# A minibinder against an HNH domain-containing protein

The target is an HNH domain-containing protein from Segatella copri.

Target sequence: MGNSIKVNQKELISLWNKAKKVEGKPPAIWRKDIAGAWIRYDQYGKRTPYGWEVSYIRPLSKGGNRDFDNLQLLHWRNNKYKGEDYPVCRTCVSSDGNVNIEKIRIWQIE

Starting binder sequence: QFDLPDFSLDSSLLSAEDRKVIKKFKAVFQRMQEKMQREDFSFSEEERRELAKAFDAAEKVWNKYQKLLQ

Structure prediction before any mutation:
């Protein structure tokens, strides 16, 4: 079960601007999610190799709110794998150089 | 109005041809953003190809520009 949500255009751009930039990659096109997975802007909302979604950091079911500070971008597979986990969550896609790889990671959200 | 997320190129450093690529990219980006505001939006296969082509071309210009700045 994913933690996907919809936001307005201004919120989406602001969230993209906060996502991890990578030196040598154009920041309007490529970013990485918190697990290190490559995401590409034009693949927003699609279940494609670089597809991504907006997610709650702290799920509403666990006391999270809908404020901008509780939003993040996740590769769609990472969002699905994380589900409603908090504060320890698991993701399944990271990267090695310029390619996404299958890698289980365990994260502590602060 | 259209805000391009954190995509900065000094246009005075680009060739006329490369400026056209970036102008088209910004226009395509804006159309994508406007369409994505709709709750039931979807992109046809042709629209997806247009998006990908514009993003690929803009990335090539970006990479060339970065090499000039190193």
């Amino acid at each position: 079960m994913g933690n996907s949500i919809k936001v307005n255009q201004k919120e989406l751009i602001s969230l993209w601007n906060k996502a991890k930039k990578v030196e040598g990659k154009p920041p309007a096109i490529w970013r990485k999610d918190i697990a290190g997975a490559w995401i590409r802007y034009d693949q927003y909302g699609k279940r494609t190799p670089y597809g991504w979604e907006v997610s709650y950091i702290r799920p509403l079911s666990k006391g999270g709110n809908r404020d901008f500070d509780n939003l993040q971008l996740l590769h769609w597979r990472n969002n699905k794998y994380k589900g409603e986990d908090y504060p320890v969550c698991r993701t399944c896609v990271s990267s090695d150089g310029n390619v996404n790889i299958e890698k289980i990671r365990i994260w502590q959200i602060e | 109005q259209f805000d391009l997320p954190d995509f900065s190129l000094d246009s005075s450093l680009l060739s006329a041809e490369d400026r056209k690529v970036i102008k088209k990219f910004k226009a395509v980006f804006q159309r994508m953003q406007e369409k994505m505001q709709r709750e039931d939006f979807s992109f046809s296969e042709e629209e997806r190809r247009e998006l990908a082509k514009a993003f690929d071309a803009a990335e090539k210009v970006w990479n060339k520009y970065q090499k000039l700045l190193q």

All structures and binding outcomes here come from computation, and none has been measured.

## Helix 2 and its neighbours

The first variant carries p.Ala52Thr in the binder's helix 2, where the alanine's backbone hydrogen-bonds to target Arg40. Predicted engagement of the target persists essentially unchanged, and the starting design remains the best so far. Threonine keeps the backbone bond and adds a hydrogen bond to target Asp42, which may do little more than replace a bond to water.

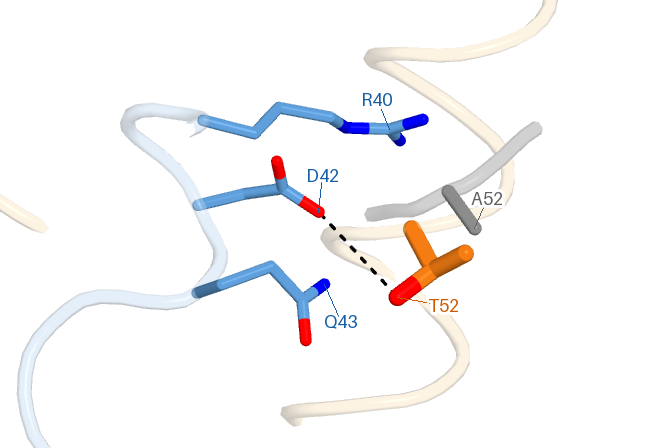
Close-up of p.Ala52Thr, with the old side chain gray, the new one orange, and target Arg40, Asp42 and Gln43 blue. Throughout, dashed lines are the polar contacts of just the one model drawn; the discussion ignores those that don't recur across predictions.

The next variant combines p.Asp6Lys, p.Met32Leu and p.Glu59Asn. Binder Asp6, in the N-terminal loop, forms salt bridges with target Lys21 and Arg31, and Met32 in helix 1 rests against target Tyr41 and Asp42. Binder Glu59 in helix 2 pairs with target Lys25, touches Pro26 and hydrogen-bonds to Trp30. With these edits in place, the target is predicted to be engaged far worse, and they are dropped. No reliable pose emerges. Losing acidic groups and putting lysine beside basic residues is a plausible cause, though the edits cannot be separated.

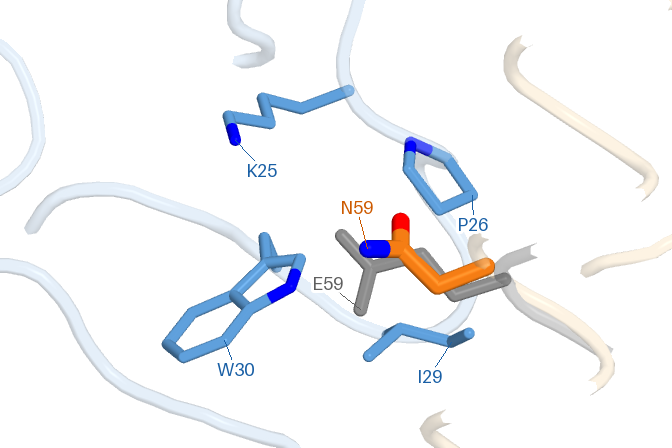
The p.Glu59Asn site with target Lys25, Pro26, Ile29 and Trp30.

The edit p.Phe55Ile replaces a helix 2 ring that lies against target Ile29, Tyr41 and Asp42. This variant gives a large loss in predicted affinity, so phenylalanine stays. The binder can no longer be placed with confidence. Since isoleucine is also hydrophobic, the site probably depends on the ring's reach and flat face.

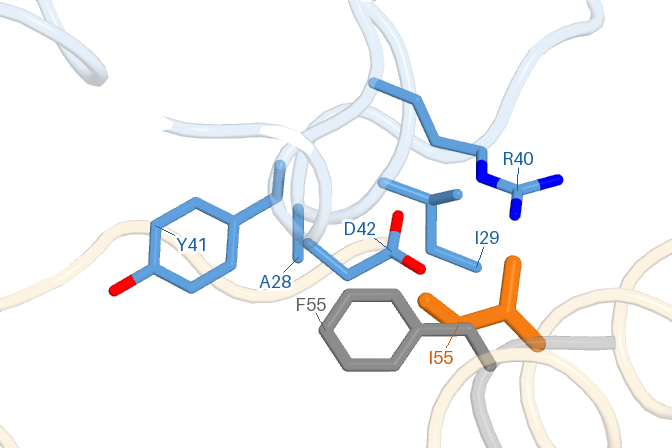
The p.Phe55Ile site among target Ile29, Tyr41 and Asp42.

Binder Arg48, changed by p.Arg48Lys, hydrogen-bonds from helix 2 to the backbone of target Asp42 and lies against the like-charged Lys46. After this edit, the binder is expected to lose affinity, and arginine is retained. Lysine finds no lasting contact, so it seems to keep the positive charge without the compensating hydrogen bond.

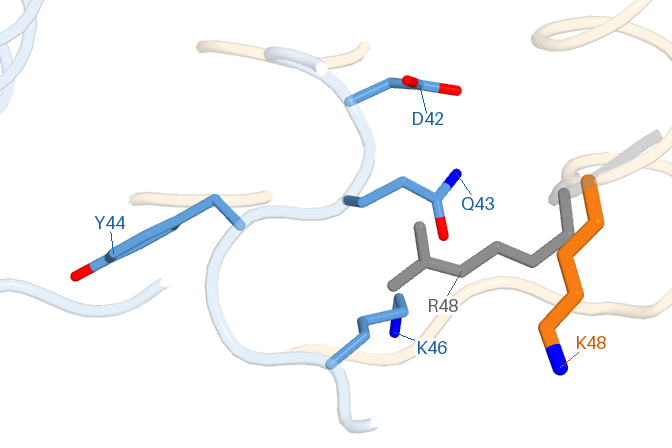
The p.Arg48Lys site with target Asp42, Gln43, Tyr44 and Lys46.

## Helix 1 and the flanking loops

In helix 1, p.Gln33Thr shortens a side chain that contacts target Gln9, Ile13 and Tyr41 and hydrogen-bonds to that tyrosine. There is reason to expect stronger binding from this edit, and the variant becomes the best design so far. Threonine keeps the hydrogen bond and the contacts with target Gln9 and Ile13. Binder Phe29, Met36 and Gln37 newly reach target Ala28, Tyr41 and Asn8, respectively, although Gln37 loses a hydrogen bond to target Gln9. The compact side chain may let the helix settle more snugly.

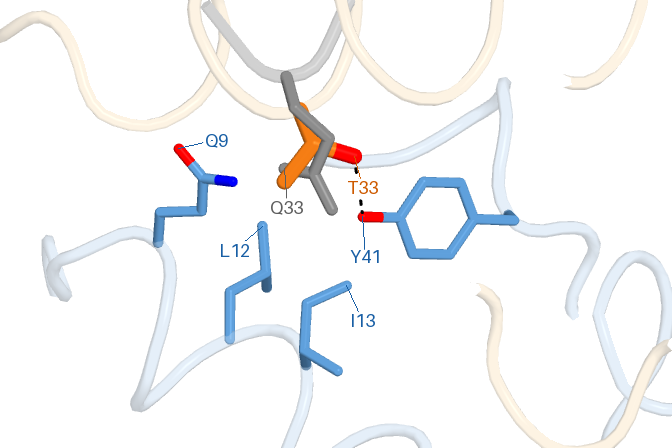
The p.Gln33Thr site with target Gln9, Leu12, Ile13 and Tyr41.

On that background, p.Phe41Tyr adds a hydroxyl to a ring in the loop after helix 1 that leans on target Tyr44. In this variant, predicted recognition is poorer than in the best design so far, and the edit is set aside. The ring keeps target Tyr44 and adds Lys6, while binder Pro5 trades target Ile13 for Asn17 and Ala28. The contacts offer no clear explanation, though the hydroxyl may lack a hydrogen-bond partner here.

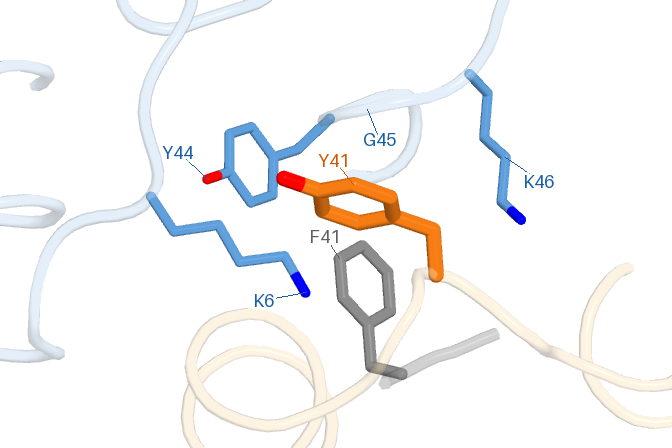
The p.Phe41Tyr site with target Lys6, Tyr44 and Lys46.

Another variant joins p.Asp6Glu, p.Phe25Ile and p.Trp62His. Binder Asp6 bridges to target Lys21 and Arg31 and touches Pro27. Phe25 in helix 1 covers target Ala28 and Ile29, and Trp62 in helix 2 lies along target Gly24 through Pro27. Predicted engagement wanes sharply, and none of the edits is kept. There is no dependable pose to inspect. Shrinking the aromatics may uncover the target's proline-containing loop, and the longer acid may misalign the salt bridges.

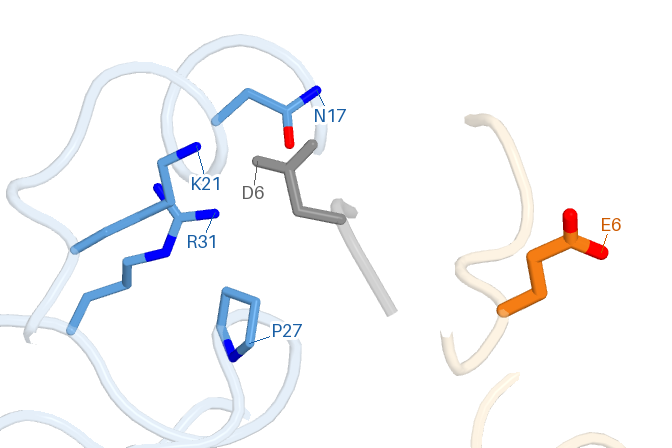
The p.Asp6Glu site, overlaid on the earlier design's pose, with target Lys21, Pro27 and Arg31.

The edit p.Met32Asn puts a short amide where methionine meets target Tyr41 and Asp42. With it in place, the target is predicted to be engaged worse than by the best design so far, which stands. Asparagine only grazes both residues. The lost packing probably outweighs a new salt bridge from binder Glu39 to target Lys6.

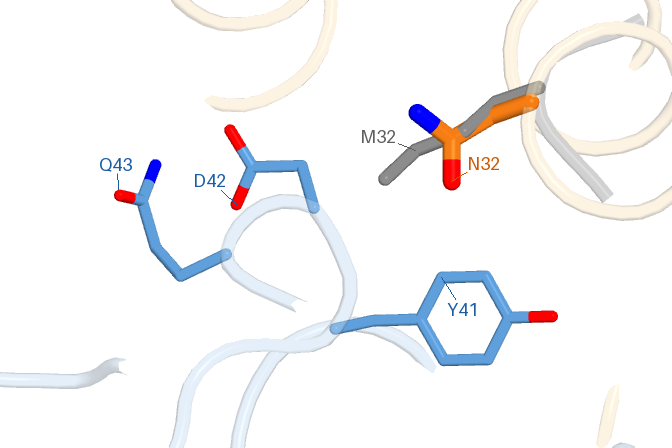
The p.Met32Asn site with target Tyr41, Asp42 and Gln43.

The same methionine changes in a variant with p.Met32Gln, p.Phe43Gln and p.Glu59Phe. Binder Phe43, in the loop between the helices, has no regular partner, whereas Glu59 touches target Pro26 and hydrogen-bonds to Trp30. The result is a large loss of predicted affinity, and the variant is discarded. Its placement is too uncertain to assign contacts. Phenylalanine cannot reproduce glutamate's hydrogen bond, which may contribute, as may the loss of methionine.

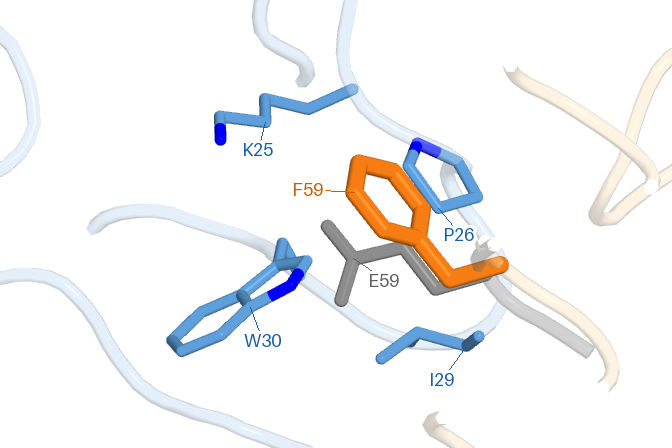
The p.Glu59Phe site, overlaid on the earlier design's pose, with target Lys25, Pro26 and Trp30.

Next come p.Phe2Asn, p.Gln37His and p.Leu51Ser. Near the binder's N terminus, Phe2 contacts target Gln9 and Ile13. Gln37 in helix 1 lies against target Asn8 and Gln9, bonding to the latter's backbone, and Leu51 in helix 2 brushes target Asp42. After these edits, the binder is expected to show about the same affinity, so they are not adopted. Binder Asn2 hydrogen-bonds to target Asn17, His37 keeps the packing without the bond, and Ser51 skims target Arg40 and Asp42. Binder Pro5 loses some packing and Asp6 its bridge to target Lys21, but binder Leu4, Phe7 and Glu34 gain contacts, so the changes may cancel.

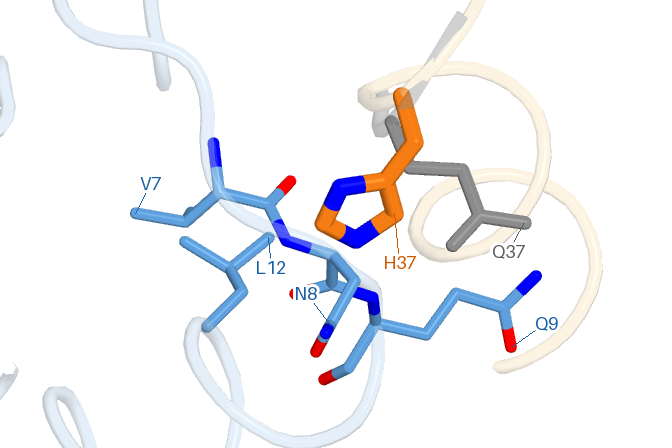
The p.Gln37His site with target Val7, Asn8, Gln9 and Leu12.

## Around target Tyr44 and Lys46

One variant pairs p.Met32Ser with p.Arg48Tyr. Binder Met32 still rests on target Tyr41 and Asp42, while Arg48 holds no stable contact in the best design so far. There is reason to expect that the pair strengthens binding, and both edits are carried forward. Binder Ser32 hardly reaches target Tyr41, but Tyr48 lies against target Lys46 and hydrogen-bonds to the backbone of Tyr44. A neutral ring near that lysine plausibly repays the lost methionine packing, although neither edit is tested alone.

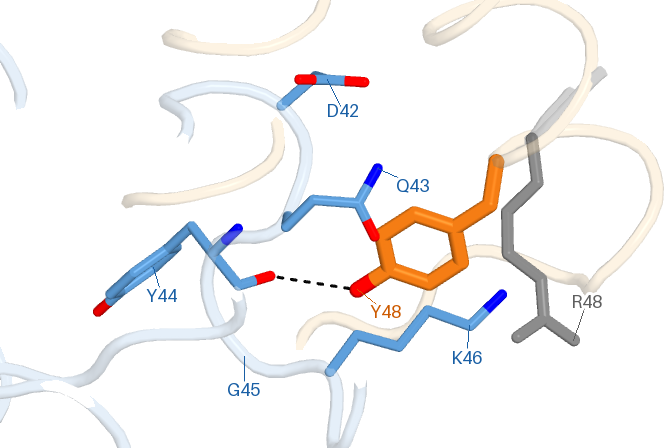
The p.Arg48Tyr site with target Gln43, Tyr44 and Lys46.

The following variant adds p.Phe41Tyr, p.Phe43Asp and p.Ala52Thr. Beforehand, binder Phe41 touches target Tyr44, Phe43 has no consistent contact, and the Ala52 backbone bonds to target Arg40. In this variant, predicted recognition improves, making it the best design so far. Binder Tyr41 keeps its packing and hydrogen-bonds to target Lys46, Asp43 forms a salt bridge with the same lysine, and Thr52 retains the backbone bond. The backbones of binder Met36 and Arg38 also bond to target Lys6, while binder Glu45 loses its bridge to target Lys46 and Tyr48 its bond to target Tyr44.

On earlier backgrounds, p.Phe41Tyr alone is unfavorable and p.Ala52Thr neutral. The aspartate may therefore hold the lysine where the hydroxyl can use it, but the credit belongs to the combination.

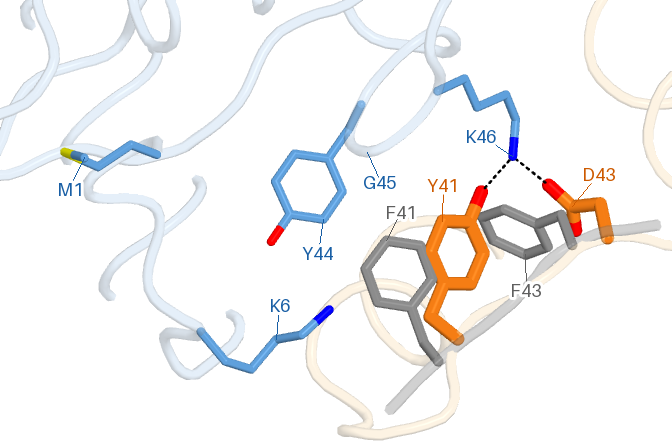
The p.Phe41Tyr and p.Phe43Asp sites with target Lys6, Tyr44 and Lys46.

The edits p.Tyr41His, p.Asp43Glu and p.Asp56Glu alter those partners of target Lys46, along with the helix 2 aspartate that pairs with target Arg40. Modelled engagement falls steeply, and the edits are dropped. Binder His41 touches target Tyr44 and Gly45 but makes no bond to Lys46, while Glu43 keeps the salt bridge and bonds to target Gln43. Binder Glu56 loses hold of the target, and Pro5 gives up its packing against target Trp16 and its backbone bond with Ala28. Despite new polar contacts from binder Thr52 and Glu59, the result suggests that geometry matters even when charge is conserved.

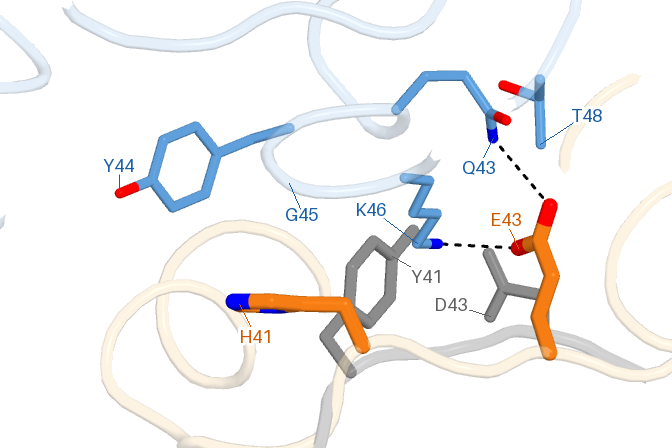
The p.Tyr41His and p.Asp43Glu sites, with the old binder overlaid on the new pose, beside target Gln43, Tyr44, Gly45 and Lys46.

## The helix 1 face near target Gln9 and Ile13

The edit p.Phe29Val removes a helix 1 ring that contacts target Ile13, Ala28 and Tyr41. With valine in place, the target is predicted to be engaged about as well as by the best design so far, which is retained. Valine only just reaches target Tyr41, and binder Pro5 loses its backbone bond to target Ala28. However, binder Phe7 and Phe25 pick up target Ile29 and Ala28, respectively, so neighbouring rings may compensate.

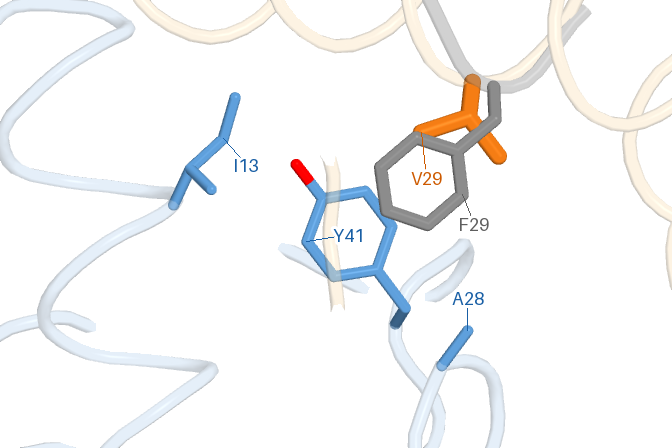
The p.Phe29Val site with target Ile13, Ala28 and Tyr41.

That ring is enlarged in a variant with p.Phe29Trp, p.Glu34Ala and p.Gln37Ala. Binder Glu34 only brushes target Gln9, while Gln37 contacts target Asn8 and Gln9 and bonds to the Gln9 backbone. The variant comes out near parity in predicted affinity and is not carried forward. Tryptophan covers target Ile13 and Tyr41 and hydrogen-bonds to the Ala28 backbone, and the alanines keep the old contacts apart from the glutamine's bond. Binder Phe2 leaves target Ile13 as Asp43 settles against target Lys46. Gains and losses appear to balance.

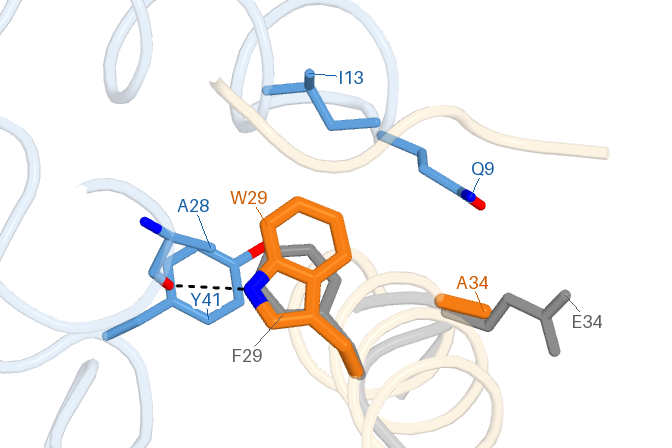
The p.Phe29Trp and p.Glu34Ala sites with target Gln9, Ile13, Ala28 and Tyr41.

## The acidic side of helix 2

Another variant combines p.Glu34Ala with p.Asp56Leu, replacing the glutamate that grazes target Gln9 and the aspartate that bridges to target Arg40. After these edits, the binder is expected to show a large loss in affinity, and both are rejected. No trustworthy pose is found. Because p.Glu34Ala is tolerated in the preceding combination, suspicion falls on leucine, which cannot pair with the arginine's charge.

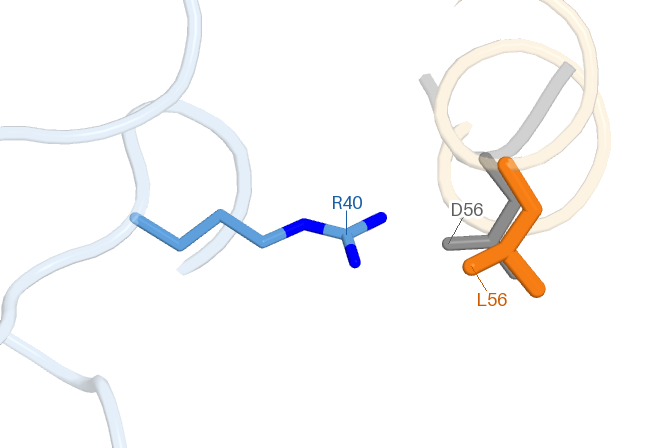
The p.Asp56Leu site, overlaid on the earlier design's pose, with target Arg40.

The edits p.Asp43Tyr, p.Leu51Arg and p.Glu59Ser come together. Binder Asp43 pairs with target Lys46, Leu51 rests against target Asp42, and Glu59 contacts target Pro26 and Trp30, hydrogen-bonding to the latter. There is reason to expect much weaker binding, so the best design so far stands. Binder Tyr43 touches the lysine without a salt bridge, Ser59 keeps only target Pro26, and binder Phe2 and Thr33 both leave target Ile13. New contacts, including a salt bridge from binder Arg51 to target Asp42, apparently cannot make up for these losses.

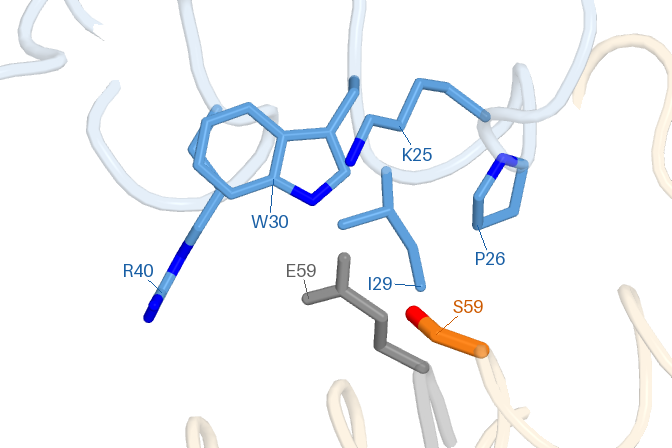
The p.Glu59Ser site with target Lys25, Pro26, Ile29 and Trp30.

## The whole interface

The best design overall carries p.Met32Ser, p.Gln33Thr, p.Phe41Tyr, p.Phe43Asp, p.Arg48Tyr and p.Ala52Thr. It is predicted to bind far better than the starting design, and its interface is modelled with confidence.

Final binder sequence: QFDLPDFSLDSSLLSAEDRKVIKKFKAVFQRSTEKMQREDYSDSEEEYRELTKAFDAAEKVWNKYQKLLQ

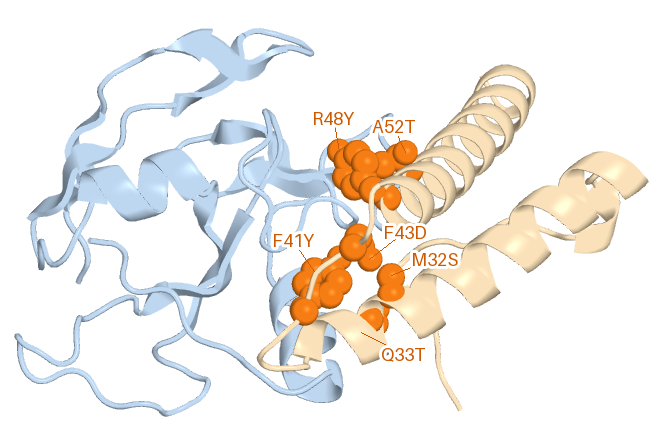
The final complex, with the target pale blue, the binder pale orange, and side chains that differ from the start as orange spheres.

The predictions favor aromatic cover for the target's Gly24 to Ile29 loop and its Tyr41. The clearest case is binder Phe55, where isoleucine is no substitute. Binder Phe25 and Trp62 also look worth keeping, although they are only changed within a group. In helix 1, a compact threonine is favored at position 33, while positions 29, 34 and 37 tolerate the substitutions tried. Position 32 depends on context, with asparagine unfavorable alone and serine accepted alongside Tyr48.

Around this core, the predictions favor acids with defined partners: binder Asp6 with target Lys21 and Arg31, binder Asp56 with target Arg40, and binder Glu59 with target Trp30. Every variant that alters one of them fares far worse, though always with other edits present. Target Lys46 is best served by binder Tyr41, Asp43 and Tyr48 together. On this evidence, a design should avoid positive charge near that lysine, loss of the ring at position 55, and removal or lengthening of the paired acids.